Tuning a nanobody against a DUF3617 family protein

The target, a DUF3617 family protein from unclassified Alphaproteobacteria (possibly just one domain of it): MRTVFVLVSALLPSVSLADSVRHLSVPERFWGTWAPDTDLCRDHKAIFVVSAKGYVTSQASCTVQWVTETAGAGGSIYSAHMRCSNPDAPDEITEVNRVIVPNDRGELSAGPDFGQLKSYRRCPAN

The starting nanobody: QVQLVESGGGSVQAGGSLRLSCVASGDTSTLKQMGWFRQAPGKEREGVAALLPDIGLTYYADSVKGRFTVSLDNAKNTVYLQMNSLKPEDTALYYCAAQRWQIIFNFEEKYYKYWGQGTQVTVSA

Predicted structure:
């Protein structure tokens, strides 16, 4: 039993602090109104609004459950885990993930996965 | 439940101003979106303005943009519609509406659960 206890201790994985960071709310850098880079905030169907726990579009209302931040070659990559519904079926909750990749110019790329990112700009405040 | 009561309607000449009030009472702490709608004689009811205080968004129908302003006084549970540069086309019965859900840039009245009885605005030439 003493030898088995030592082997169990040796089997514990090393957990790196650089693996990921879990945020319980959306980092403040992402709060605001966002539109596709080419739209100048005119196409309401393409606009989304982000807050600490909210992600709201013209078709869906989402509550952000957590955001995973992972280090990447060009900076952090974020994955927002959300529970969403639409107003036609508010009881039909869908789990949605959204990849968000910010840049140093105050823009972001976002999409359902890394292969489908689109560029977005922050809209002016009303 | 939630009750909405509008006031401040009346008659005004074109170019004038009015401020409508909507007092909310009851279980108002969970309201997420407030809006103003209007119905002119012989027309369908249409959205005018909406306020989403939790995300800091207001938006307006194109026909009133720049002339109307929606605001909220949390202490009084009152939503206001300031209407400036009024035109005869603004003549309508104005309704306050609210819901416990939020969605941006959507004036579909079926998504608003709570409604007031309306206040008449008449703008003469």
């Amino acid at each position: 039993m003493r030898t088995v206890f030592v082997l169990v201790s040796a089997l514990l994985p090393s957990v790196s602090l650089a693996d990921s960071v879990r945020h319980l709310s959306v980092p403040e850098r992402f709060w605001g109104t966002w539109a596709p880079d080419t739209d100048l905030c005119r196409d309401h169907k393409a606009i989304f609004v982000v807050s600490a726990k909210g992600y709201v579009t013209s078709q869906a209302s989402c509550t952000v459950q957590w955001v995973t931040e992972t280090a990447g070659a060009g900076g952090s990559i974020y994955s927002a885990h959300m529970r969403c519904s639409n107003p036609d079926a508010p009881d039909e909750i869908t789990e949605v993930n959204r990849v968000i990749v910010p840049n140093d110019r105050g823009e972001l790329s976002a999409g359902p996965d890394f292969g489908q990112l689109k560029s977005y700009r922050r809209c002016p405040a009303n | 439940q939630v009750q909405l009561v509008e006031s401040g309607g009346g008659s005004v000449q074109a170019g004038g101003s009015l401020r409508l009030s909507c007092v909310a009472s009851g279980d108002t702490s969970t309201l997420k979106q407030m809006g103003w709608f209007r119905q002119a004689p012989g027309k369908e009811r249409e959205g005018v303005a909406a306020l989403l205080p939790d995300i800091g968004l207001t938006y307006y129908a194109d026909s009133v943009k720049g002339r109307f302003t929606v605001s909220l006084d949390n202490a009084k549970n009152t939503v206001y519609l300031q209407m400036n540069s009024l035109k005869p086309e603004d003549t309508a019965l104005y309704y306050c509406a609210a819901q416990r859900w939020q969605i941006i840039f959507n004036f579909e009245e079926k998504y608003y659960k709570y409604w007031g009885q309306g206040t008449q605005v008449t703008v003469s030439a």

The site combined strand residues of the target, including V49, V56 and S61, with loop residues such as H44, I47, T57, S58, P87 and D88. The nanobody met it mostly through CDR3, with some help from CDR2. Numbering runs straight along each chain, with no antibody scheme. All structures and effects came from comparing computer predictions, and nothing was measured.

Every swap was in the nanobody, and "the parent sequence" means the best design up to that point.

The first mutant changed W to F at position 101 and I to R at position 103, both in CDR3. W101 had rested against the target's S61, S85, N86 and P87, and I103 against its S58, Q59 and P87. Placed in the parent sequence, the pair shifted predicted binding very unfavorably. No reliable complex emerged. A long, charged arginine may have suited that uncharged patch poorly, though the two effects could not be separated.

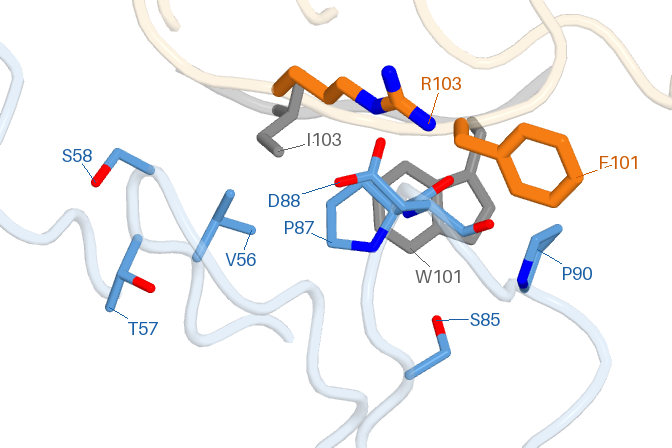
W to F at position 101 and I to R at position 103 near target S58, S85 and P87, with old side chains gray, new ones orange and target residues blue. Only one of the repeated predictions is pictured each time, with dashes for its possible hydrogen bonds; the discussion ignores those that don't recur across predictions.

Next came G to D at position 56 in CDR2 and I to P at position 104 in CDR3. G56 had no steady contact, while I104 touched the target's I47, V49, V56, T57 and S58 and shared a backbone hydrogen bond with T57. This form performed worse than the parent sequence in the prediction, and its placement was uncertain. Proline has no backbone NH and stiffens a loop, so it plausibly disturbed the pairing with T57.

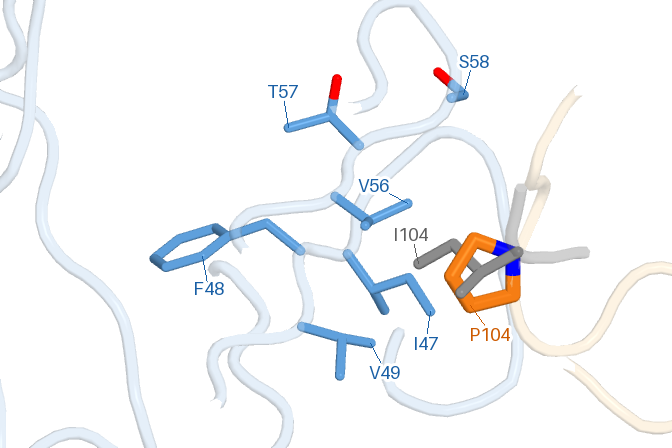
I to P at position 104, with target I47, V49, V56 and T57.

G to D at position 56 was also paired with F to Y at position 105, whose ring had lain against the target's H44 and I47. At a quick pass, this seemed to hurt modelled binding. Again the docking was unreliable, so no contacts showed whether the added hydroxyl or the new charge was responsible.

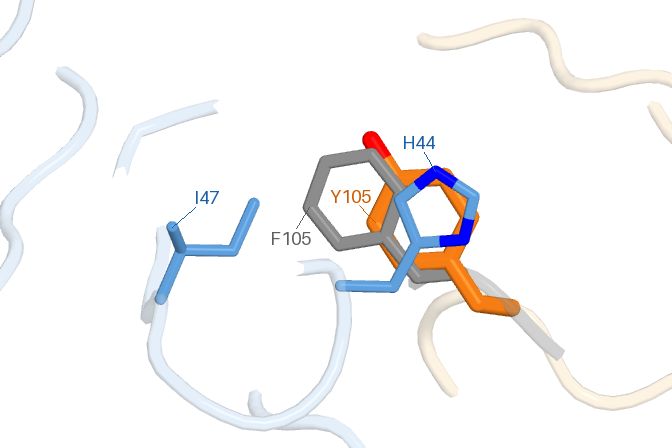
F to Y at position 105, with target H44 and I47.

Another mutant changed T to H at position 58 and Q to T at position 102. T58 had only grazed the target's N126, whereas Q102 touched its V56 and hydrogen-bonded to its S61 through the backbone. The short version: much worse predicted binding. The complex was poorly defined. Perhaps the short, branched threonine could not cover V56 as glutamine had, but the histidine may also have mattered.

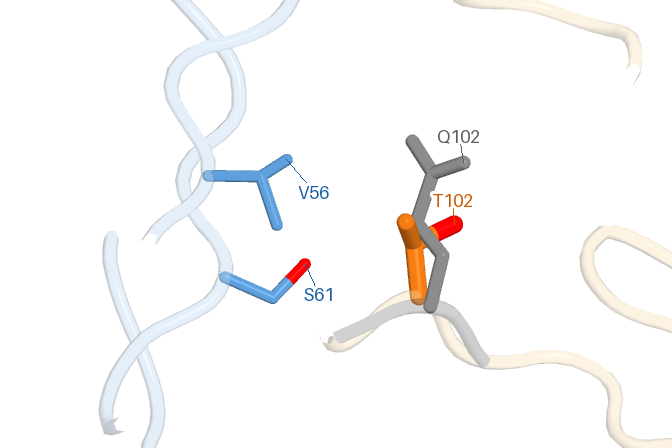
Q to T at position 102, with target V56 and S61.

Then came L to Y at position 57 and I to L at position 104. L57 had just brushed the target's N126, and I104 lay among its I47, V49 and V56 while pairing with T57. In the parent sequence, these swaps shifted predicted binding favorably, and both were carried forward. Y57 now leaned on the target's V49 and N126. L104 kept the backbone bond and traded target S58 for F48, while the nanobody's K110 lost its salt bridge to target D88. Fuller coverage of the hydrophobic patch probably outweighed that loss, though neither swap could claim sole credit.

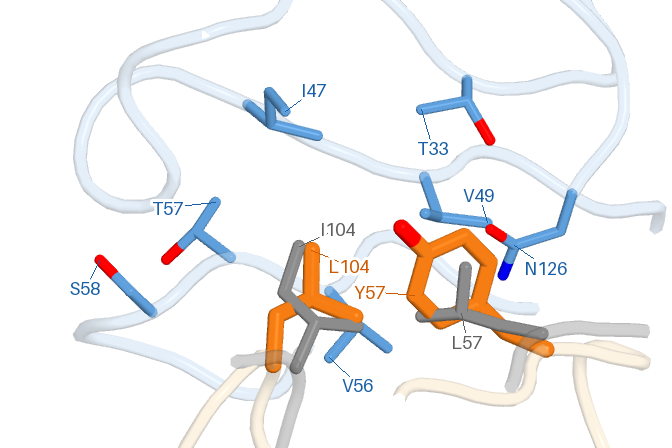
L to Y at position 57 and I to L at position 104, with target I47, V49, V56, T57 and N126.

The following mutant changed I to R at position 55 and L to A at position 104. I55 had touched the target's V49, S51 and V56, and L104 shared the two valines with it. This form was predicted to perform far worse than the parent sequence. It found no dependable fit, likely because it put a charge on one side of the greasy patch and a gap on the other.

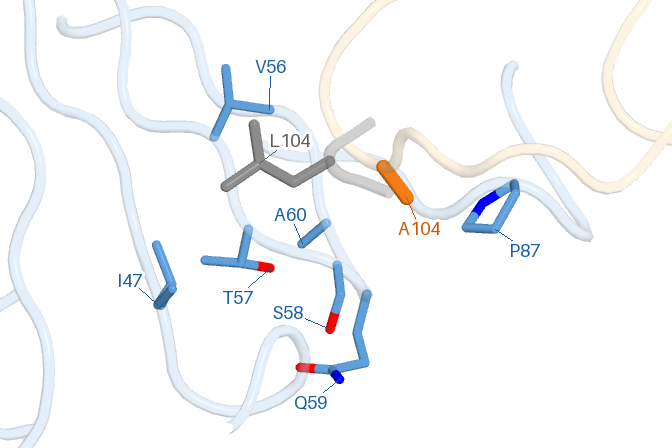
L to A at position 104, overlaid on the earlier pose, with target I47, V56 and T57.

L to F at position 104 went in with F to V at position 105. The old pair had covered the target's H44, I47, F48, V49, V56 and T57. On a quick read, the swaps seemed to hurt predicted binding badly. Without a credible complex I could only guess why: the ring may have been too bulky for the leucine's spot, or the branched valine may have strained the loop.

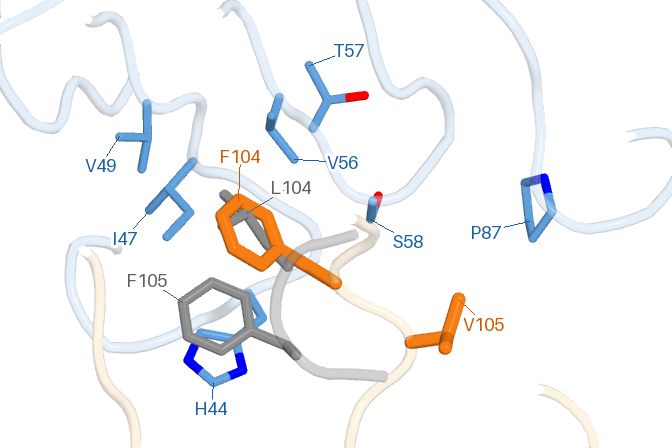
L to F at position 104 and F to V at position 105, with target H44, I47, V49 and V56.

Within CDR2, one mutant changed L to Y at position 52 and I to F at position 55. L52 had glancing contact with the target's V56, and I55 sat on its V49, S51 and V56. In short, expected binding was much worse. The nanobody had no clear placement, possibly because two aromatic rings crowded a surface that smaller aliphatic side chains had fitted.

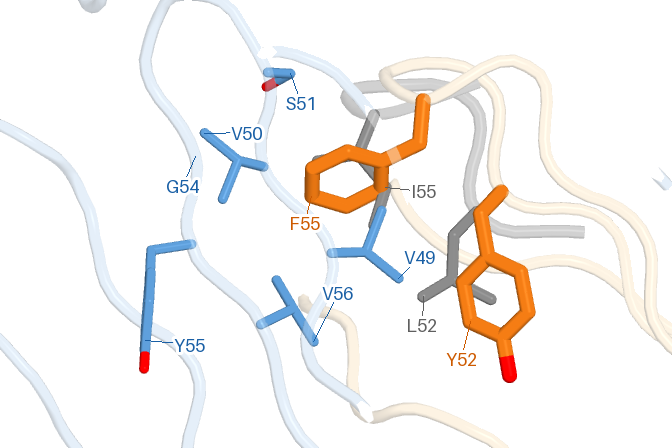
L to Y at position 52 and I to F at position 55, with target V49, S51 and V56.

L to E at position 104 was then combined with F to V at position 105. L104 had nestled among the target's I47, V49 and V56, with F105 against its H44 and I47. Put into the parent sequence, the pair shifted computed binding sharply for the worse. No trustworthy pose remained. Burying a carboxylate among hydrocarbons is costly, which made glutamate a likely culprit, although valine was not cleared.

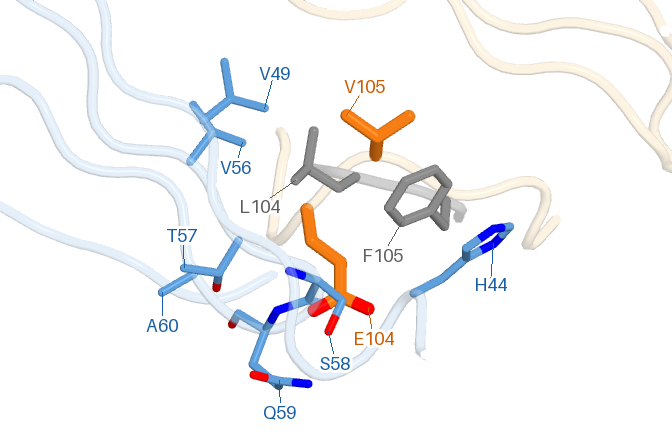
L to E at position 104 and F to V at position 105, overlaid on the earlier pose, with target H44, V49 and V56.

The next mutant changed F to S at position 105 and Y to L at position 111. F105 had touched the target's H44 and I47, while Y111 touched its P87 and D88 and hydrogen-bonded to D88. This form performed better than the parent sequence in the prediction, and both swaps were kept. S105 only skimmed H44, and L111 had no steady contact. However, the nanobody's Y57 and Y59 now reached H44, with Y57 forming a hydrogen bond, while its Y57 and T58 let go of target N126. Removing the ring at 105 may have made room for CDR2, though that swap was not tested alone.

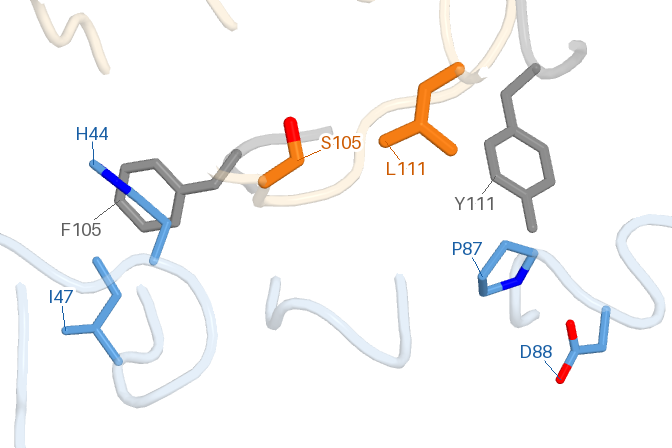
F to S at position 105 and Y to L at position 111, with target H44, I47, P87 and D88.

After that came L to N at position 104 and N to Y at position 106. L104 by then touched the target's H44 as well as the hydrophobic patch, and N106 hydrogen-bonded to its D43 and H44. At a glance, the swaps seemed very harmful to predicted binding. The docking became uncertain. Asparagine is near leucine in size but polar, and tyrosine probably could not reproduce N106's short-range bonds.

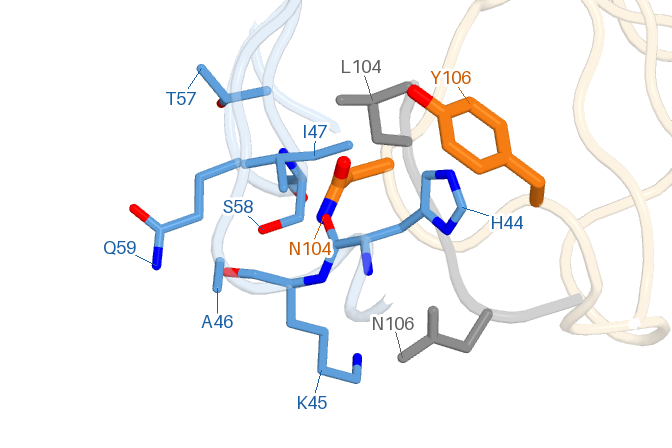
L to N at position 104 and N to Y at position 106, overlaid on the earlier pose, with target H44, I47 and T57.

G to D at position 56 returned, alongside Y to R at position 59. G56 still had no steady contact, and Y59 lay against the target's H44. The short version: better predicted binding, so both swaps entered the parent sequence. D56 made no steady contact either, and R59 stayed on H44. The nanobody's Y57 and L104 left H44, while its L104 and S105 gained target S58. CDR3 may have settled more snugly, but the contacts did not really explain the gain.

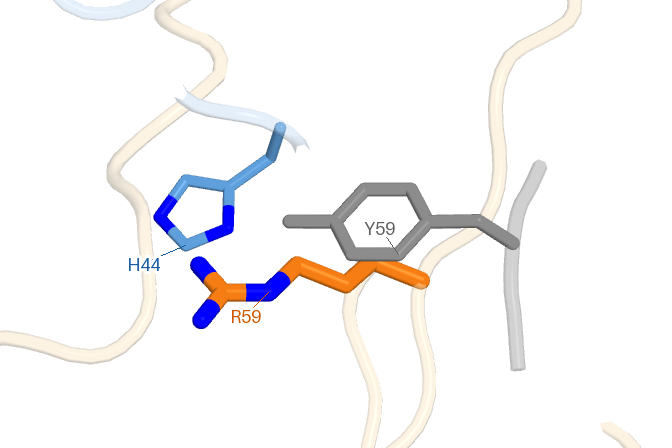
Y to R at position 59, with target H44.

Another mutant changed L to P at position 104 and S to Y at position 105. L104 had held the hydrophobic patch and the backbone bond to target T57, and S105 had hydrogen-bonded to the backbone of target S58. Added to the parent sequence, these swaps moved predicted binding strongly in the unfavorable direction. No convincing complex formed, plausibly because both neighboring hydrogen bonds were compromised at once.

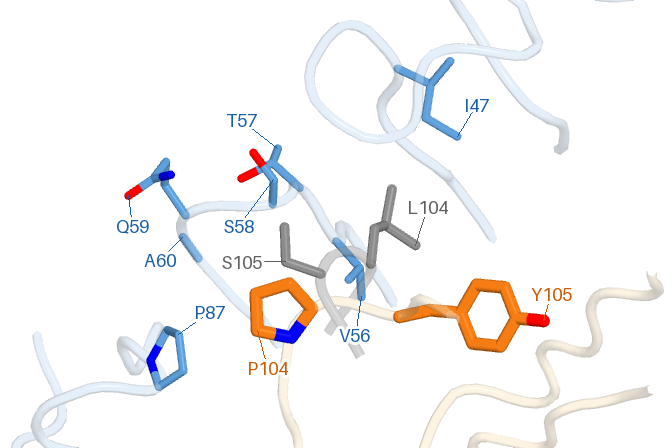
L to P at position 104 and S to Y at position 105, with target I47, V56, T57 and S58.

I to S at position 55 came with W to I at position 101. I55 had covered the target's V49, S51 and V56, and W101 its P87 and P90. This form was computed to perform far worse than the parent sequence. Its position on the target was unresolved. Both swaps shrank hydrophobic side chains, and isoleucine lacks the flat face that stacks well on prolines, so lost packing was the likely cause.

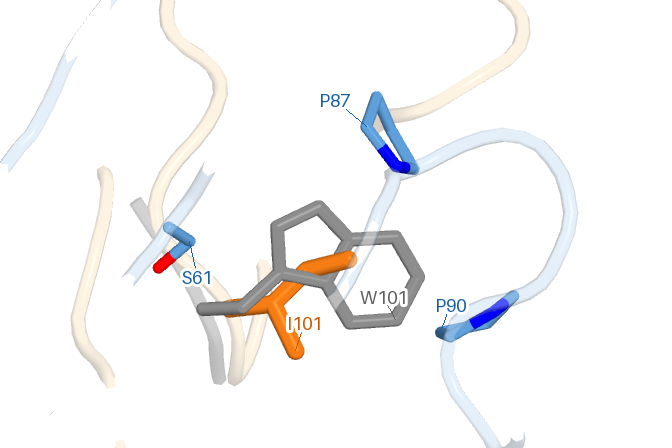
W to I at position 101, overlaid on the earlier pose, with target S61, P87 and P90.

W to F at position 101 was next joined by S to Y at position 105. W101 had lain on the target's P87 and P90, and S105 had bonded to its S58. A quick pass suggested that this hurt predicted binding. F101 kept both prolines and added target S61, S85 and N86. Y105 touched target K45 and S58 but lacked serine's hydrogen bond, and the nanobody's L104 lost S58. The extra contacts apparently did not make up for the looser hold there.

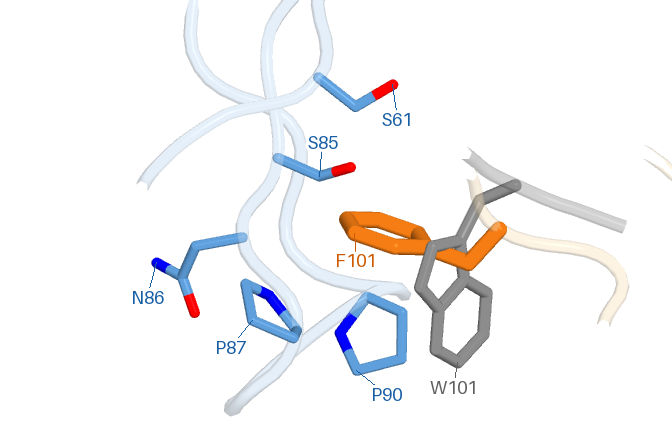
W to F at position 101, with target S61, S85, N86, P87 and P90.

Y to L at position 57 was also tried with S to Y at position 105. Y57 had rested on the target's I47 and V49, and S105 against its S58. Put briefly, expected binding was much worse. No reliable arrangement was found. The mutant probably gave up both cover over the hydrophobic patch and the serine's hydrogen bond.

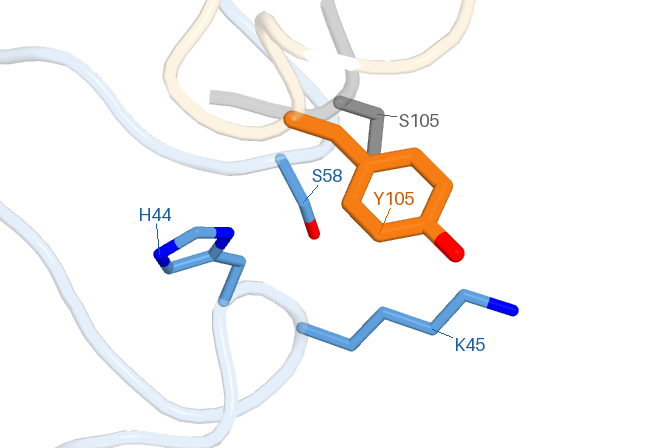
S to Y at position 105, with target H44, K45 and S58.

Then W to F at position 101 was paired with L to P at position 104. W101 had touched the target's P87 and P90, and L104 its I47, V49, V56, T57 and S58. In the parent sequence, the pair shifted modelled binding very unfavorably. The nanobody moved, and F101 kept only P87. P104 still touched the hydrophobic patch but lost S58 and the backbone bond to T57, and the nanobody's Q102 lost its backbone bond to target S61, though another hydrogen bond to S61 appeared. This suggested that greasy contact could not replace backbone pairing.

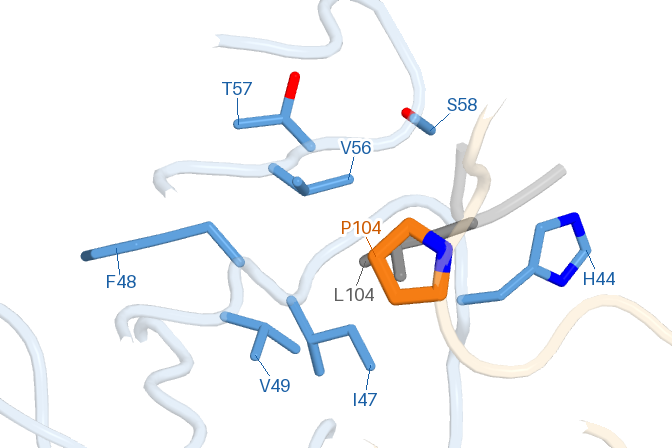
L to P at position 104, with target I47, V49, V56 and T57.

The best design overall carried D56, Y57, R59, L104, S105 and L111. It was predicted to bind far better than the start, with a confidently modelled interface.

Its sequence: QVQLVESGGGSVQAGGSLRLSCVASGDTSTLKQMGWFRQAPGKEREGVAALLPDIDYTRYADSVKGRFTVSLDNAKNTVYLQMNSLKPEDTALYYCAAQRWQILSNFEEKLYKYWGQGTQVTVSA

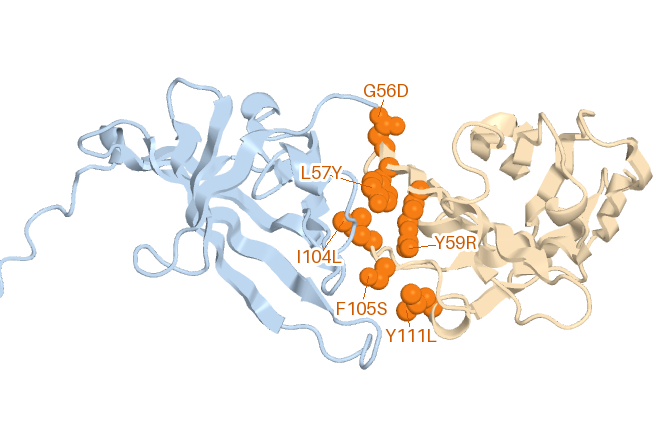
The whole final complex, with the target pale blue, the nanobody pale orange and the side chains that differ from the start as orange spheres.

Because swaps came in pairs, the lessons for single positions remained inferences. The predictions favored covering the target's I47, V49 and V56 with aliphatic side chains at nanobody positions 55 and 104, backed by tyrosine at 57. They favored a CDR3 that kept backbone bonds from Q102 to target S61 and from L104 to target T57, with a small serine at 105 bonding to target S58. Tryptophan at 101 and isoleucine at 103 suited the loop around target P87, and arginine at 59 sat against target H44, while contacts with target D88 appeared dispensable. The predictions argued against proline, alanine, polar or aromatic residues at 104, against charged, small or aromatic ones at 55, against shrinking W101, and against tyrosine or valine at 105.